The target was an ArsR family transcriptional regulator from Gammaproteobacteria: MELETVAKVLKELGHPVRLKVYKEITKAGYTGIPVGDIQAKVNIPASTLTHHISALVSAKLVKQRRVGRVLFCAIEYGALEAVIEYLTSECCINEQPTDQ

The starting binder was an antibody Fv: VH: QVQLVQSGAEVKKPGSSVKVSCKASGGSVSEYEIGWVRQAPGQGLEWVGSVFELHGMRNYARKFQGRVTITADKSSNIAYMELTSLRFEDTAVYYCARADHQWETTTDPSNNDAMDVWGQGTTVTVSS VL: QSALTQPPSASGSPGQSVTISCTGTYNDPDLMNSVSWYQQHAGKVPKLMIFEVSKRASGVPDRFSGSKSGNTASLTVSGLQAEDEADYYCSSLGDDGNTYVFGGGTKLTVL

Here is the predicted structure of the unmutated complex.
């Protein structure tokens, strides 16, 4: 995962309300949650919620599915897992030996 | 490749019930919306109802409410449509069909309520 | 339980274009954003051609196109060929937004 992509994911998660939205979607997992149910749990205006969900989808953290009039949001773990791997990889590779 | 294979033709008396099966292969019946569409002889397509087991959704056309039950069994990978209190006008070919509501990673989610995979049809004849 | 109104028949000569209309009877034109078109040859199962007004299903040639204006959706078949002779059905969301309805169908004849 490229530095710019990692930075985008972290930037989008850095909003407290958006992080709360993300956590409600995470709790629903792979099955997903209707957008109306997210709105009820987070208690924000619909236009504000749409903005946050769009940012999460753009960062590939969330995916959407429409069934009739119901729009579902579900978690997409791949991008988050790659970010975690990026942040933790190469730990300590430049550490100087203190005792051999 | 997803395929839907339906149970065989049925001849029923008025007032009885019929249960048509729709077995999926190449995918899970619980992860798709499975719709049922019928076509009387020489007539057009008529939507009966659907089930989307993953989301706990069941919808029936008003004309059939109270007489139709549509279910999906994850373990057998079979969807069912049961129509009760059969009438002569229920004589038709009954199709099951999949609507594949794919998850989208873009900001423009697909509204794919359309039926892209169809079963071969099951002829139900209501005759005294 | 709304009707989608289609003409009962349409015709054209090979190489011509033909347009089939599908008009909703509801006062909510947004229900027509869900319009799909199906082709059915005699004795065969229906085949999805167009979904979401204008998107072609996989393997459908680009001479099949869809559009919408207000409560009327249209299927246009350009470069008409003999194998296009079939019944064509539109479908959309019903007025409750959770059920579906089909139009009455249009028999397309290639002259």
């Amino acid at each position: 995962m490229e530095l710019e992509t990692v930075a985008k994911v972290l930037k989008e998660l850095g909003h407290p309300v958006r992080l709360k939205v993300y956590k409600e979607i995470t709790k629903a997992g792979y099955t997903g949650i209707p957008v109306g149910d997210i709105q009820a749990k987070v208690n924000i205006p619909a236009s504000t919620l749409t903005h946050h969900i769009s940012a999460l989808v753009s960062a590939k953290l969330v995916k959407q599915r429409r069934v009739g009039r119901v729009l579902f949001c579900a978690i997409e773990y791949g991008a988050l897992e790659a970010v975690i791997e990026y942040l933790t990889s190469e730990c300590c590779i430049n550490e100087q030996p203190t005792d051999q | 490749q997803v395929q839907l294979v339906q149970s065989g033709a049925e001849v029923k008396k008025p007032g009885s019930s019929v249960k048509v099966s729709c077995k999926a292969s190449g995918g899970s019946v619980s992860e798709y919306e499975i719709g049922w569409v019928r076509q009387a002889p020489g007539q057009g397509l008529e939507w009966v109802g659907s089930v989307f087991e993953l989301h706990g959704m069941r919808n029936y056309a008003r004309k059939f409410q109270g007489r139709v039950t549509i279910t999906a069994d994850k373990s057998s990978n079979i969807a069912y449509m049961e129509l009760t209190s059969l009438r002569f006008e229920d004589t038709a070919v009954y199709y099951c069909a999949r609507a594949d509501h794919q998850w989208e990673t873009t900001t423009d989610p697909s509204n794919n309520d359309a039926m892209d995979v169809w079963g071969q049809g099951t002829t139900v004849t209501v005759s005294s | 339980q709304s009707a989608l109104t289609q003409p009962p028949s349409a015709s054209g000569s090979p190489g011509q274009s033909v347009t089939i209309s599908c008009t909703g009877t509801y006062n909510d034109p947004d229900l027509m954003n869900s319009v799909s078109w199906y082709q059915q040859h005699a004795g065969k199962v229906p085949k999805l051609m167009i979904f979401e007004v204008s998107k072609r299903a996989s393997g459908v040639p680009d001479r099949f196109s869809g559009s919408k204006s207000g409560n009327t959706a249209s299927l246009t078949v350009s470069g008409l060929q003999a194998e296009d002779e079939a019944d064509y059905y539109c479908s959309s969301l019903g007025d409750d937004g959770n059920t579906y309805v089909f139009g009455g169908g249009t028999k397309l004849t290639v002259l």

The site centred on the target's strands from Lys63 to Ala74, including the turn at Gly68 and Arg69. CDR-H3 lay along this basic stretch, CDR-H2 covered Arg65, Val67 and Phe72, and the light chain met the turn. Binder residues carry H: (heavy) or L: (light), target residues have no prefix, and numbering is sequential along each chain.

All structures and binding changes here were computed predictions, not observations. Each candidate was made from, and compared with, the best design so far, called the template.

With H:Thr105Tyr, binding was predicted to be far poorer. The threonine had only grazed Val57, Lys60, Lys63 and Glu76, and the candidate could not be placed reliably on the target. A large ring may not have fitted at this margin.

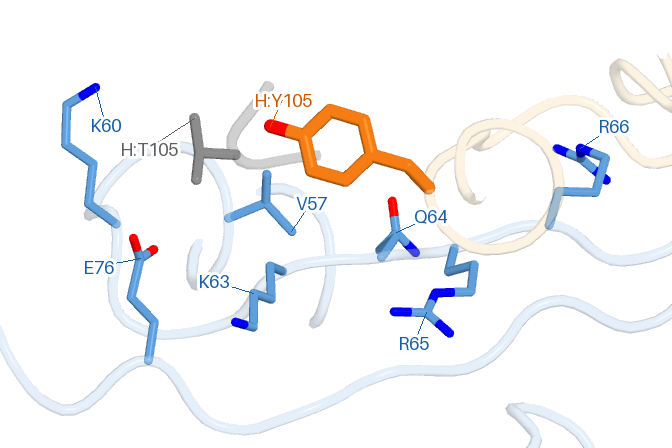
H:Thr105Tyr is overlaid on the template's pose near Val57, Lys60, Lys63 and Glu76, with the old side chain gray, the new one orange and target residues blue. Only one of the repeated predictions is pictured each time, with dashes for its possible hydrogen bonds; the description keeps to bonds found in a majority of the models.

After H:Trp103Arg, the binder was expected to bind far more loosely. The tryptophan had rested against Lys63, Gln64, Arg65, Phe72 and Ala74, whereas arginine gave no dependable pose. The swap probably both removed a broad packing surface and brought positive charge to an already basic patch.

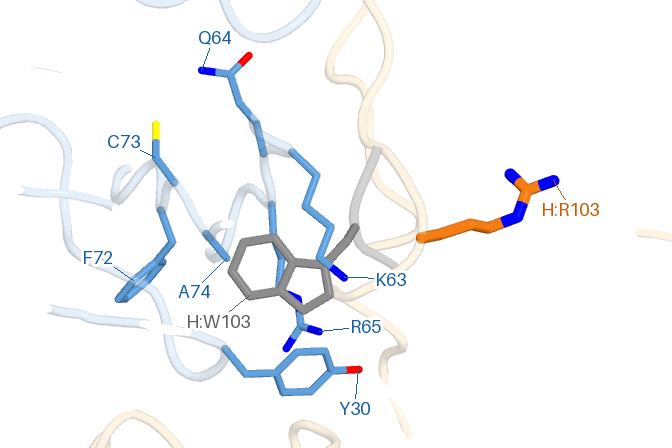
H:Trp103Arg is overlaid on the template's pose beside Lys63, Arg65, Phe72 and Ala74.

Modelled engagement by the H:Trp103Tyr + H:Thr107Val + L:Gly97Tyr candidate waned sharply. No trustworthy pose emerged. The swaps shrank the ring at H:103, removed a hydroxyl beside Ser54 and replaced a glycine whose backbone had bonded to that of Arg69. Any of these could have contributed.

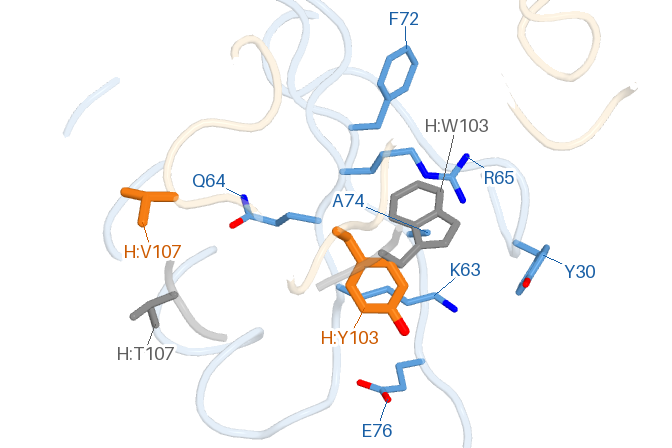
H:Trp103Tyr + H:Thr107Val are overlaid on the template's pose, with Lys63, Gln64, Arg65 and Phe72.

For H:His55Trp + H:His101Trp + H:Asn111Trp, predicted affinity declined. H:Trp55 kept Phe72 and reached Thr31 through Pro34, but lost the hydrogen bond to Arg65. H:Trp101 still touched Arg65 and Val67 but no longer bonded to Arg65 or the Arg66 backbone, while H:Trp111 lay against Arg66 as the asparagine had. Added bulk apparently did not repay the lost hydrogen bonds.

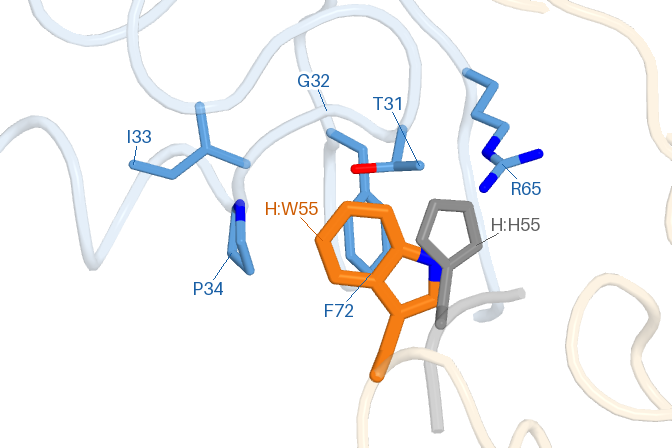
H:His55Trp is shown with Thr31 through Pro34, Arg65 and Phe72.

With H:His101Asn + H:Asn111Thr, binding was expected to be much poorer. The histidine had hydrogen-bonded to Arg65 and Arg66 and covered Val67, and H:Asn111 had touched Arg66. The replacements may have supported this strand less well, but their placement was too uncertain to tell.

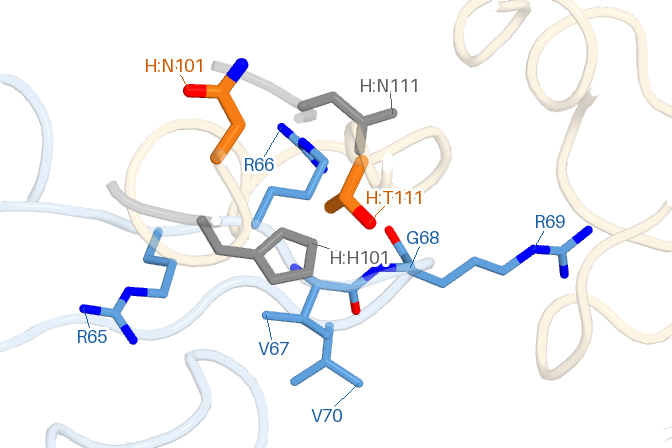
H:His101Asn + H:Asn111Thr are overlaid on the template's pose along Arg65 through Val70.

After H:Gln102Pro, the binder was predicted to bind tighter, and this candidate became the template. Both residues merely skimmed Gln64 and Arg65, although H:Thr105 now leaned on Lys63. Proline restricts backbone rotation, so it may have steadied the loop between H:His101 and H:Trp103.

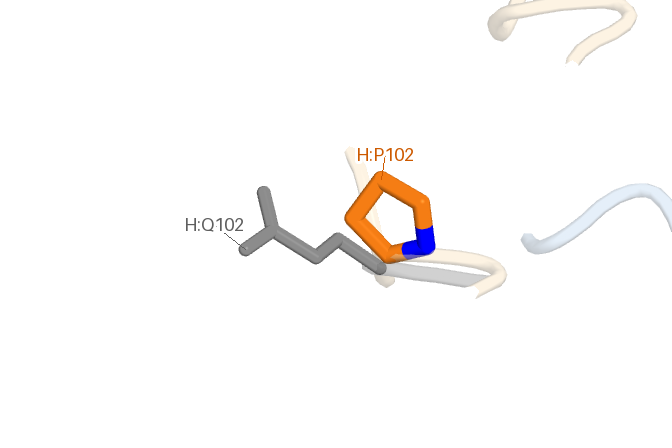
H:Gln102Pro is shown with no target residue near enough to draw.

Computed engagement by the H:Glu104Tyr + H:Asn111Tyr candidate intensified, and both swaps were carried forward. H:104 kept its backbone bond to Gln64, while H:Tyr111 extended its packing from Arg66 to Gly68. Contact with Thr31 passed from H:Leu54 to H:His55, and H:Thr105 left Lys63. A flat ring suits the exposed backbone of a glycine turn, which might explain the gain, though neither swap was tested alone.

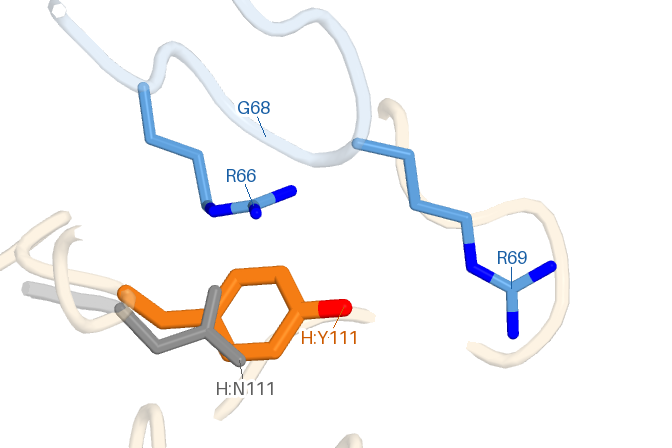
H:Asn111Tyr is shown with Arg66, Gly68 and Arg69.

For H:Ala99Lys + H:Tyr104Glu + L:Tyr100Thr, predicted affinity improved, giving a new template. The restored glutamate kept the backbone bond to Gln64, and neither other position held a lasting target contact before or after. Elsewhere, H:Leu54 and H:Trp103 gained Thr31 and H:Tyr111 gained Arg69, while H:Thr107 left Val57 and H:Asp113 lost its bond to Gly68. An indirect adjustment of the loops was plausible, but no single swap could be credited.

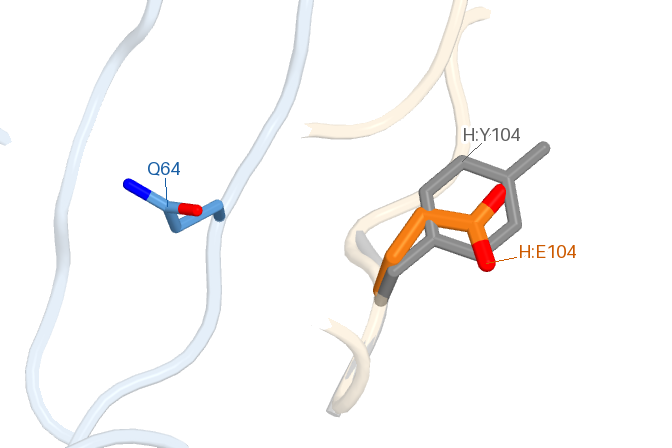
H:Tyr104Glu is shown with Gln64.

With H:Phe52Trp + H:Trp103His, binding was predicted to be far poorer. The phenylalanine had touched Val67, and H:Trp103 had spanned Thr31, Lys63 through Arg65, and Phe72 through Ala74. The candidate had no reliable pose. Histidine was probably too small for that surface, although crowding at H:52 was also possible.

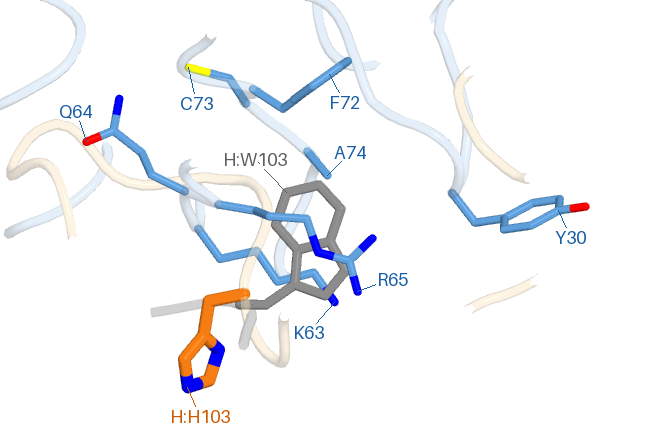
H:Trp103His is overlaid on the template's pose near Lys63, Arg65, Phe72 and Ala74.

After H:Glu31Tyr, the binder was expected to bind about as before, and the template stayed. Glutamate had brushed Tyr30 and Arg65, and tyrosine brushed only Arg65. The position seemed too peripheral for either charge or ring to matter much.

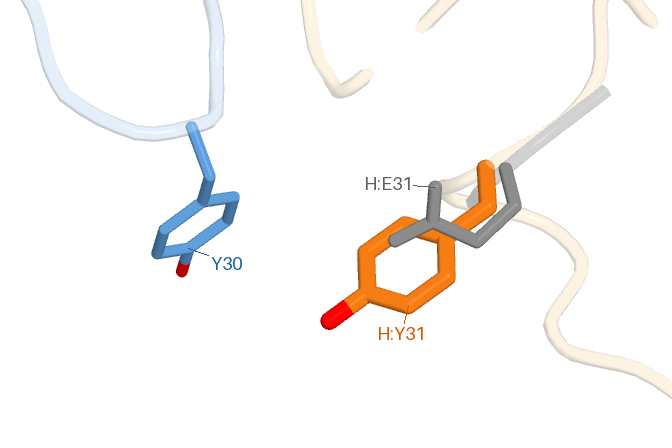
H:Glu31Tyr is shown with Tyr30.

Modelled engagement by the H:Pro102Gln + H:Pro109Val candidate fell steeply. Valine retained Gln64 and Leu71 and added Arg65, but lost the proline's backbone bond to Arg66. H:102 remained at the fringe, while H:His101 stopped packing against Arg65 and H:Trp103 left Thr31. One swap undid an earlier gain, and removing both prolines may have slackened the loop.

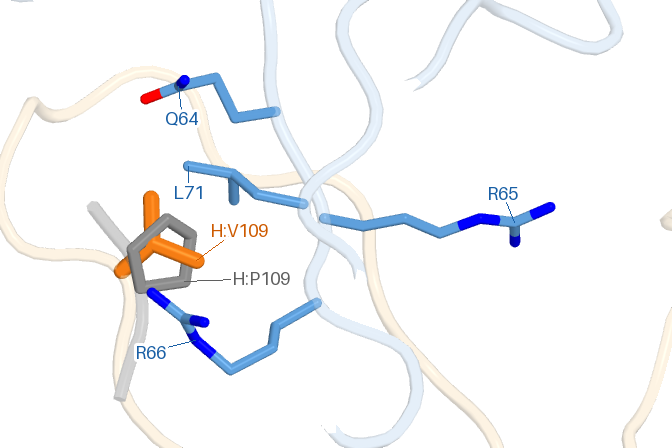
H:Pro109Val is shown with Gln64, Arg65, Arg66 and Leu71.

For H:Phe52Glu + H:Thr107Ile, computed affinity declined greatly. Glutamate kept Val67 and formed a salt bridge with Arg65, and isoleucine still met Ser54. Other backbone bonds appeared, but H:Trp103 lost Cys73, H:Asp108 lost its bond to Gln64 and H:Tyr111 lost Gly68. The salt bridge perhaps could not offset replacing a ring with a charge beside nonpolar Val67, though the isoleucine may have shared the cost.

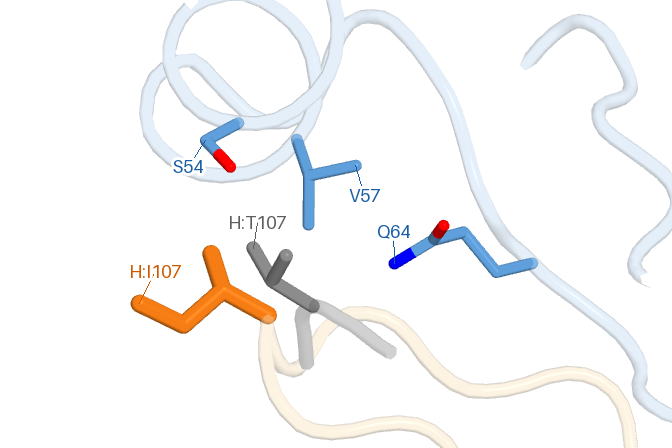
H:Thr107Ile is shown with Ser54, Val57 and Gln64.

With H:Glu104Gln + L:Asn98Lys, binding was predicted to be comparable, and neither swap was kept. Glutamine preserved the backbone bond to Gln64, as tyrosine had, consistent with a contact that depended little on the side chain. The lysine gave up a faint contact with Arg69, and L:Asp96 lost its backbone bond there, without evident net cost.

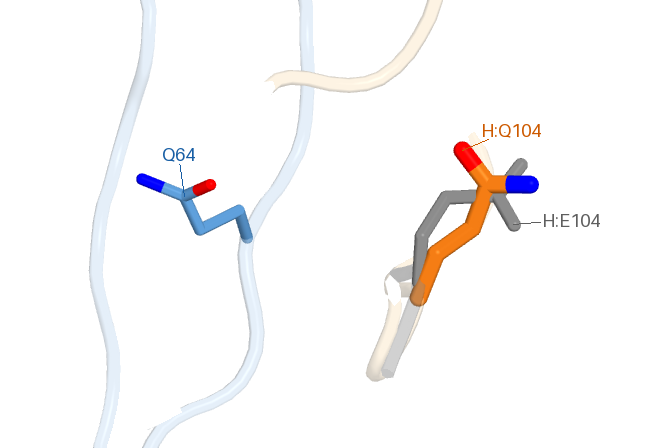
H:Glu104Gln is shown with Gln64.

After H:Asp108Ser + H:Ser110Thr + L:Asp95Asn, the binder was expected to hold about as tightly, leaving the template unchanged. H:Ser108 lost the salt bridge with Arg66 but kept the backbone bond to Gln64. H:110 still only grazed Arg66, and L:95 kept its backbone bond to Arg69. The two negative charges thus appeared dispensable in this combination.

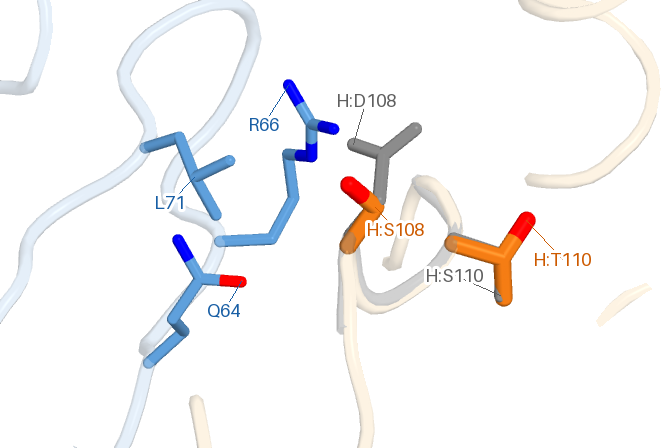
H:Asp108Ser + H:Ser110Thr are shown with Gln64, Arg66 and Leu71.

Predicted engagement by the H:Asp108Asn + H:Pro109Ile + L:Gly97Arg candidate waned. H:Asn108 lost its hold on both Gln64 and Arg66. H:Ile109 lay against Gln64, Arg66 and Leu71, and L:Arg97 against Arg69, but each lacked its predecessor's backbone hydrogen bond. Since the salt bridge had seemed expendable, the lost backbone bonds were the likelier cause.

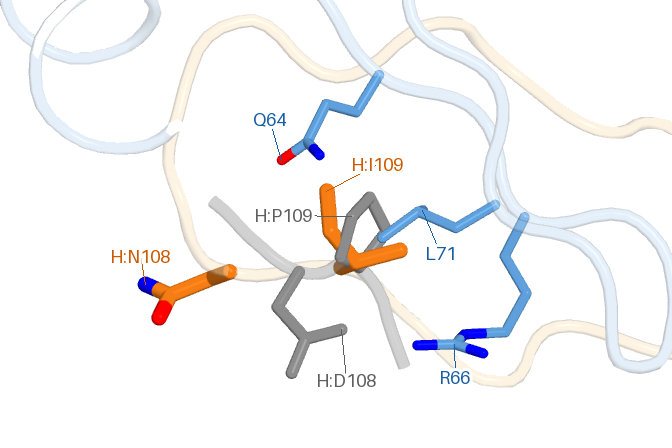
H:Asp108Asn + H:Pro109Ile are shown with Gln64, Arg66 and Leu71.

For H:Thr107Asn + L:Leu31Arg, modelled affinity held roughly steady, and the template was retained. Asparagine added a hydrogen bond to Ser54 and contact with Val57, whereas arginine largely gave up the leucine's packing against Arg69. With other contacts also shifting, gains and losses may have cancelled.

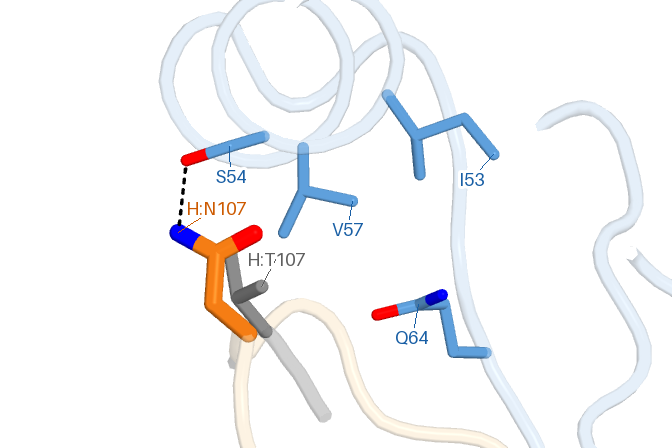
H:Thr107Asn is shown with Ile53, Ser54, Val57 and Gln64.

With H:Thr106Pro, binding was expected to be far poorer. Threonine had only skirted Val57 and Gln64, and proline made no lasting contact. Farther away, H:His101 lost its packing against Arg65, and H:His55 and H:Trp103 lost theirs against Thr31. Proline here probably imposed an unsuitable shape on the loop.

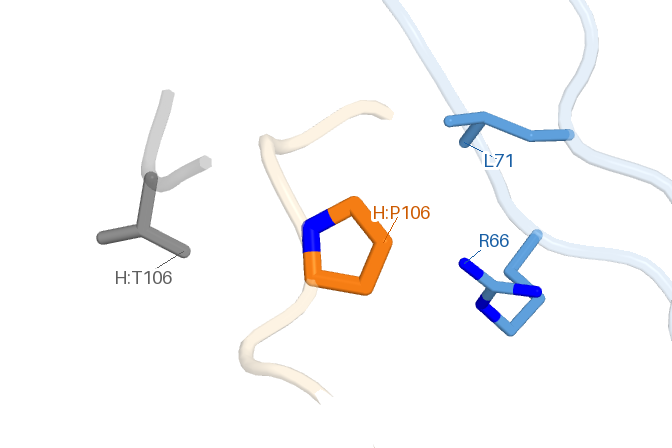
H:Thr106Pro is shown with Arg66 and Leu71, with the template overlaid on the candidate's pose.

The best design overall carried H:Ala99Lys + H:Gln102Pro + H:Asn111Tyr + L:Tyr100Thr. Its interface was modelled with confidence, and its predicted binding was far better than that of the start.

Its sequence was: VH: QVQLVQSGAEVKKPGSSVKVSCKASGGSVSEYEIGWVRQAPGQGLEWVGSVFELHGMRNYARKFQGRVTITADKSSNIAYMELTSLRFEDTAVYYCARKDHPWETTTDPSYNDAMDVWGQGTTVTVSS VL: QSALTQPPSASGSPGQSVTISCTGTYNDPDLMNSVSWYQQHAGKVPKLMIFEVSKRASGVPDRFSGSKSGNTASLTVSGLQAEDEADYYCSSLGDDGNTTVFGGGTKLTVL

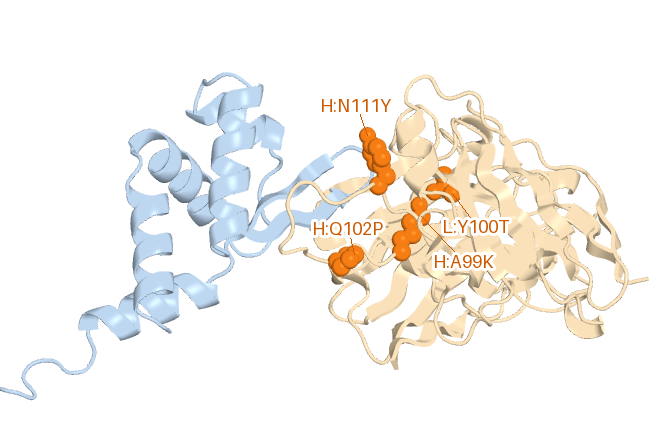
The final complex is shown with the target pale blue, the binder pale orange and the side chains that differ from the start as orange spheres.

The predictions favored a binder that followed the target's strand and turn with backbone hydrogen bonds, from H:101, H:104, H:108, H:109 and L:Gly97, and covered them with well-fitted rings. Tryptophan suited H:103, where every candidate with a replacement fared far worse. Evidence from combined swaps also supported histidines at H:55 and H:101 for hydrogen bonding, phenylalanine at H:52 against Val67, and tyrosine at H:111 over the turn. Proline helped at H:102 and appeared worth keeping at H:109, while H:Lys99 and L:Thr100 accompanied a gain without steady target contact. H:31 and H:104 tolerated different side chains.

The predictions disfavored tyrosine at H:105, proline at H:106, and bulk gained at the expense of hydrogen bonds. Although the site was basic, loop shape and backbone pairing appeared to count for more than additional salt bridges.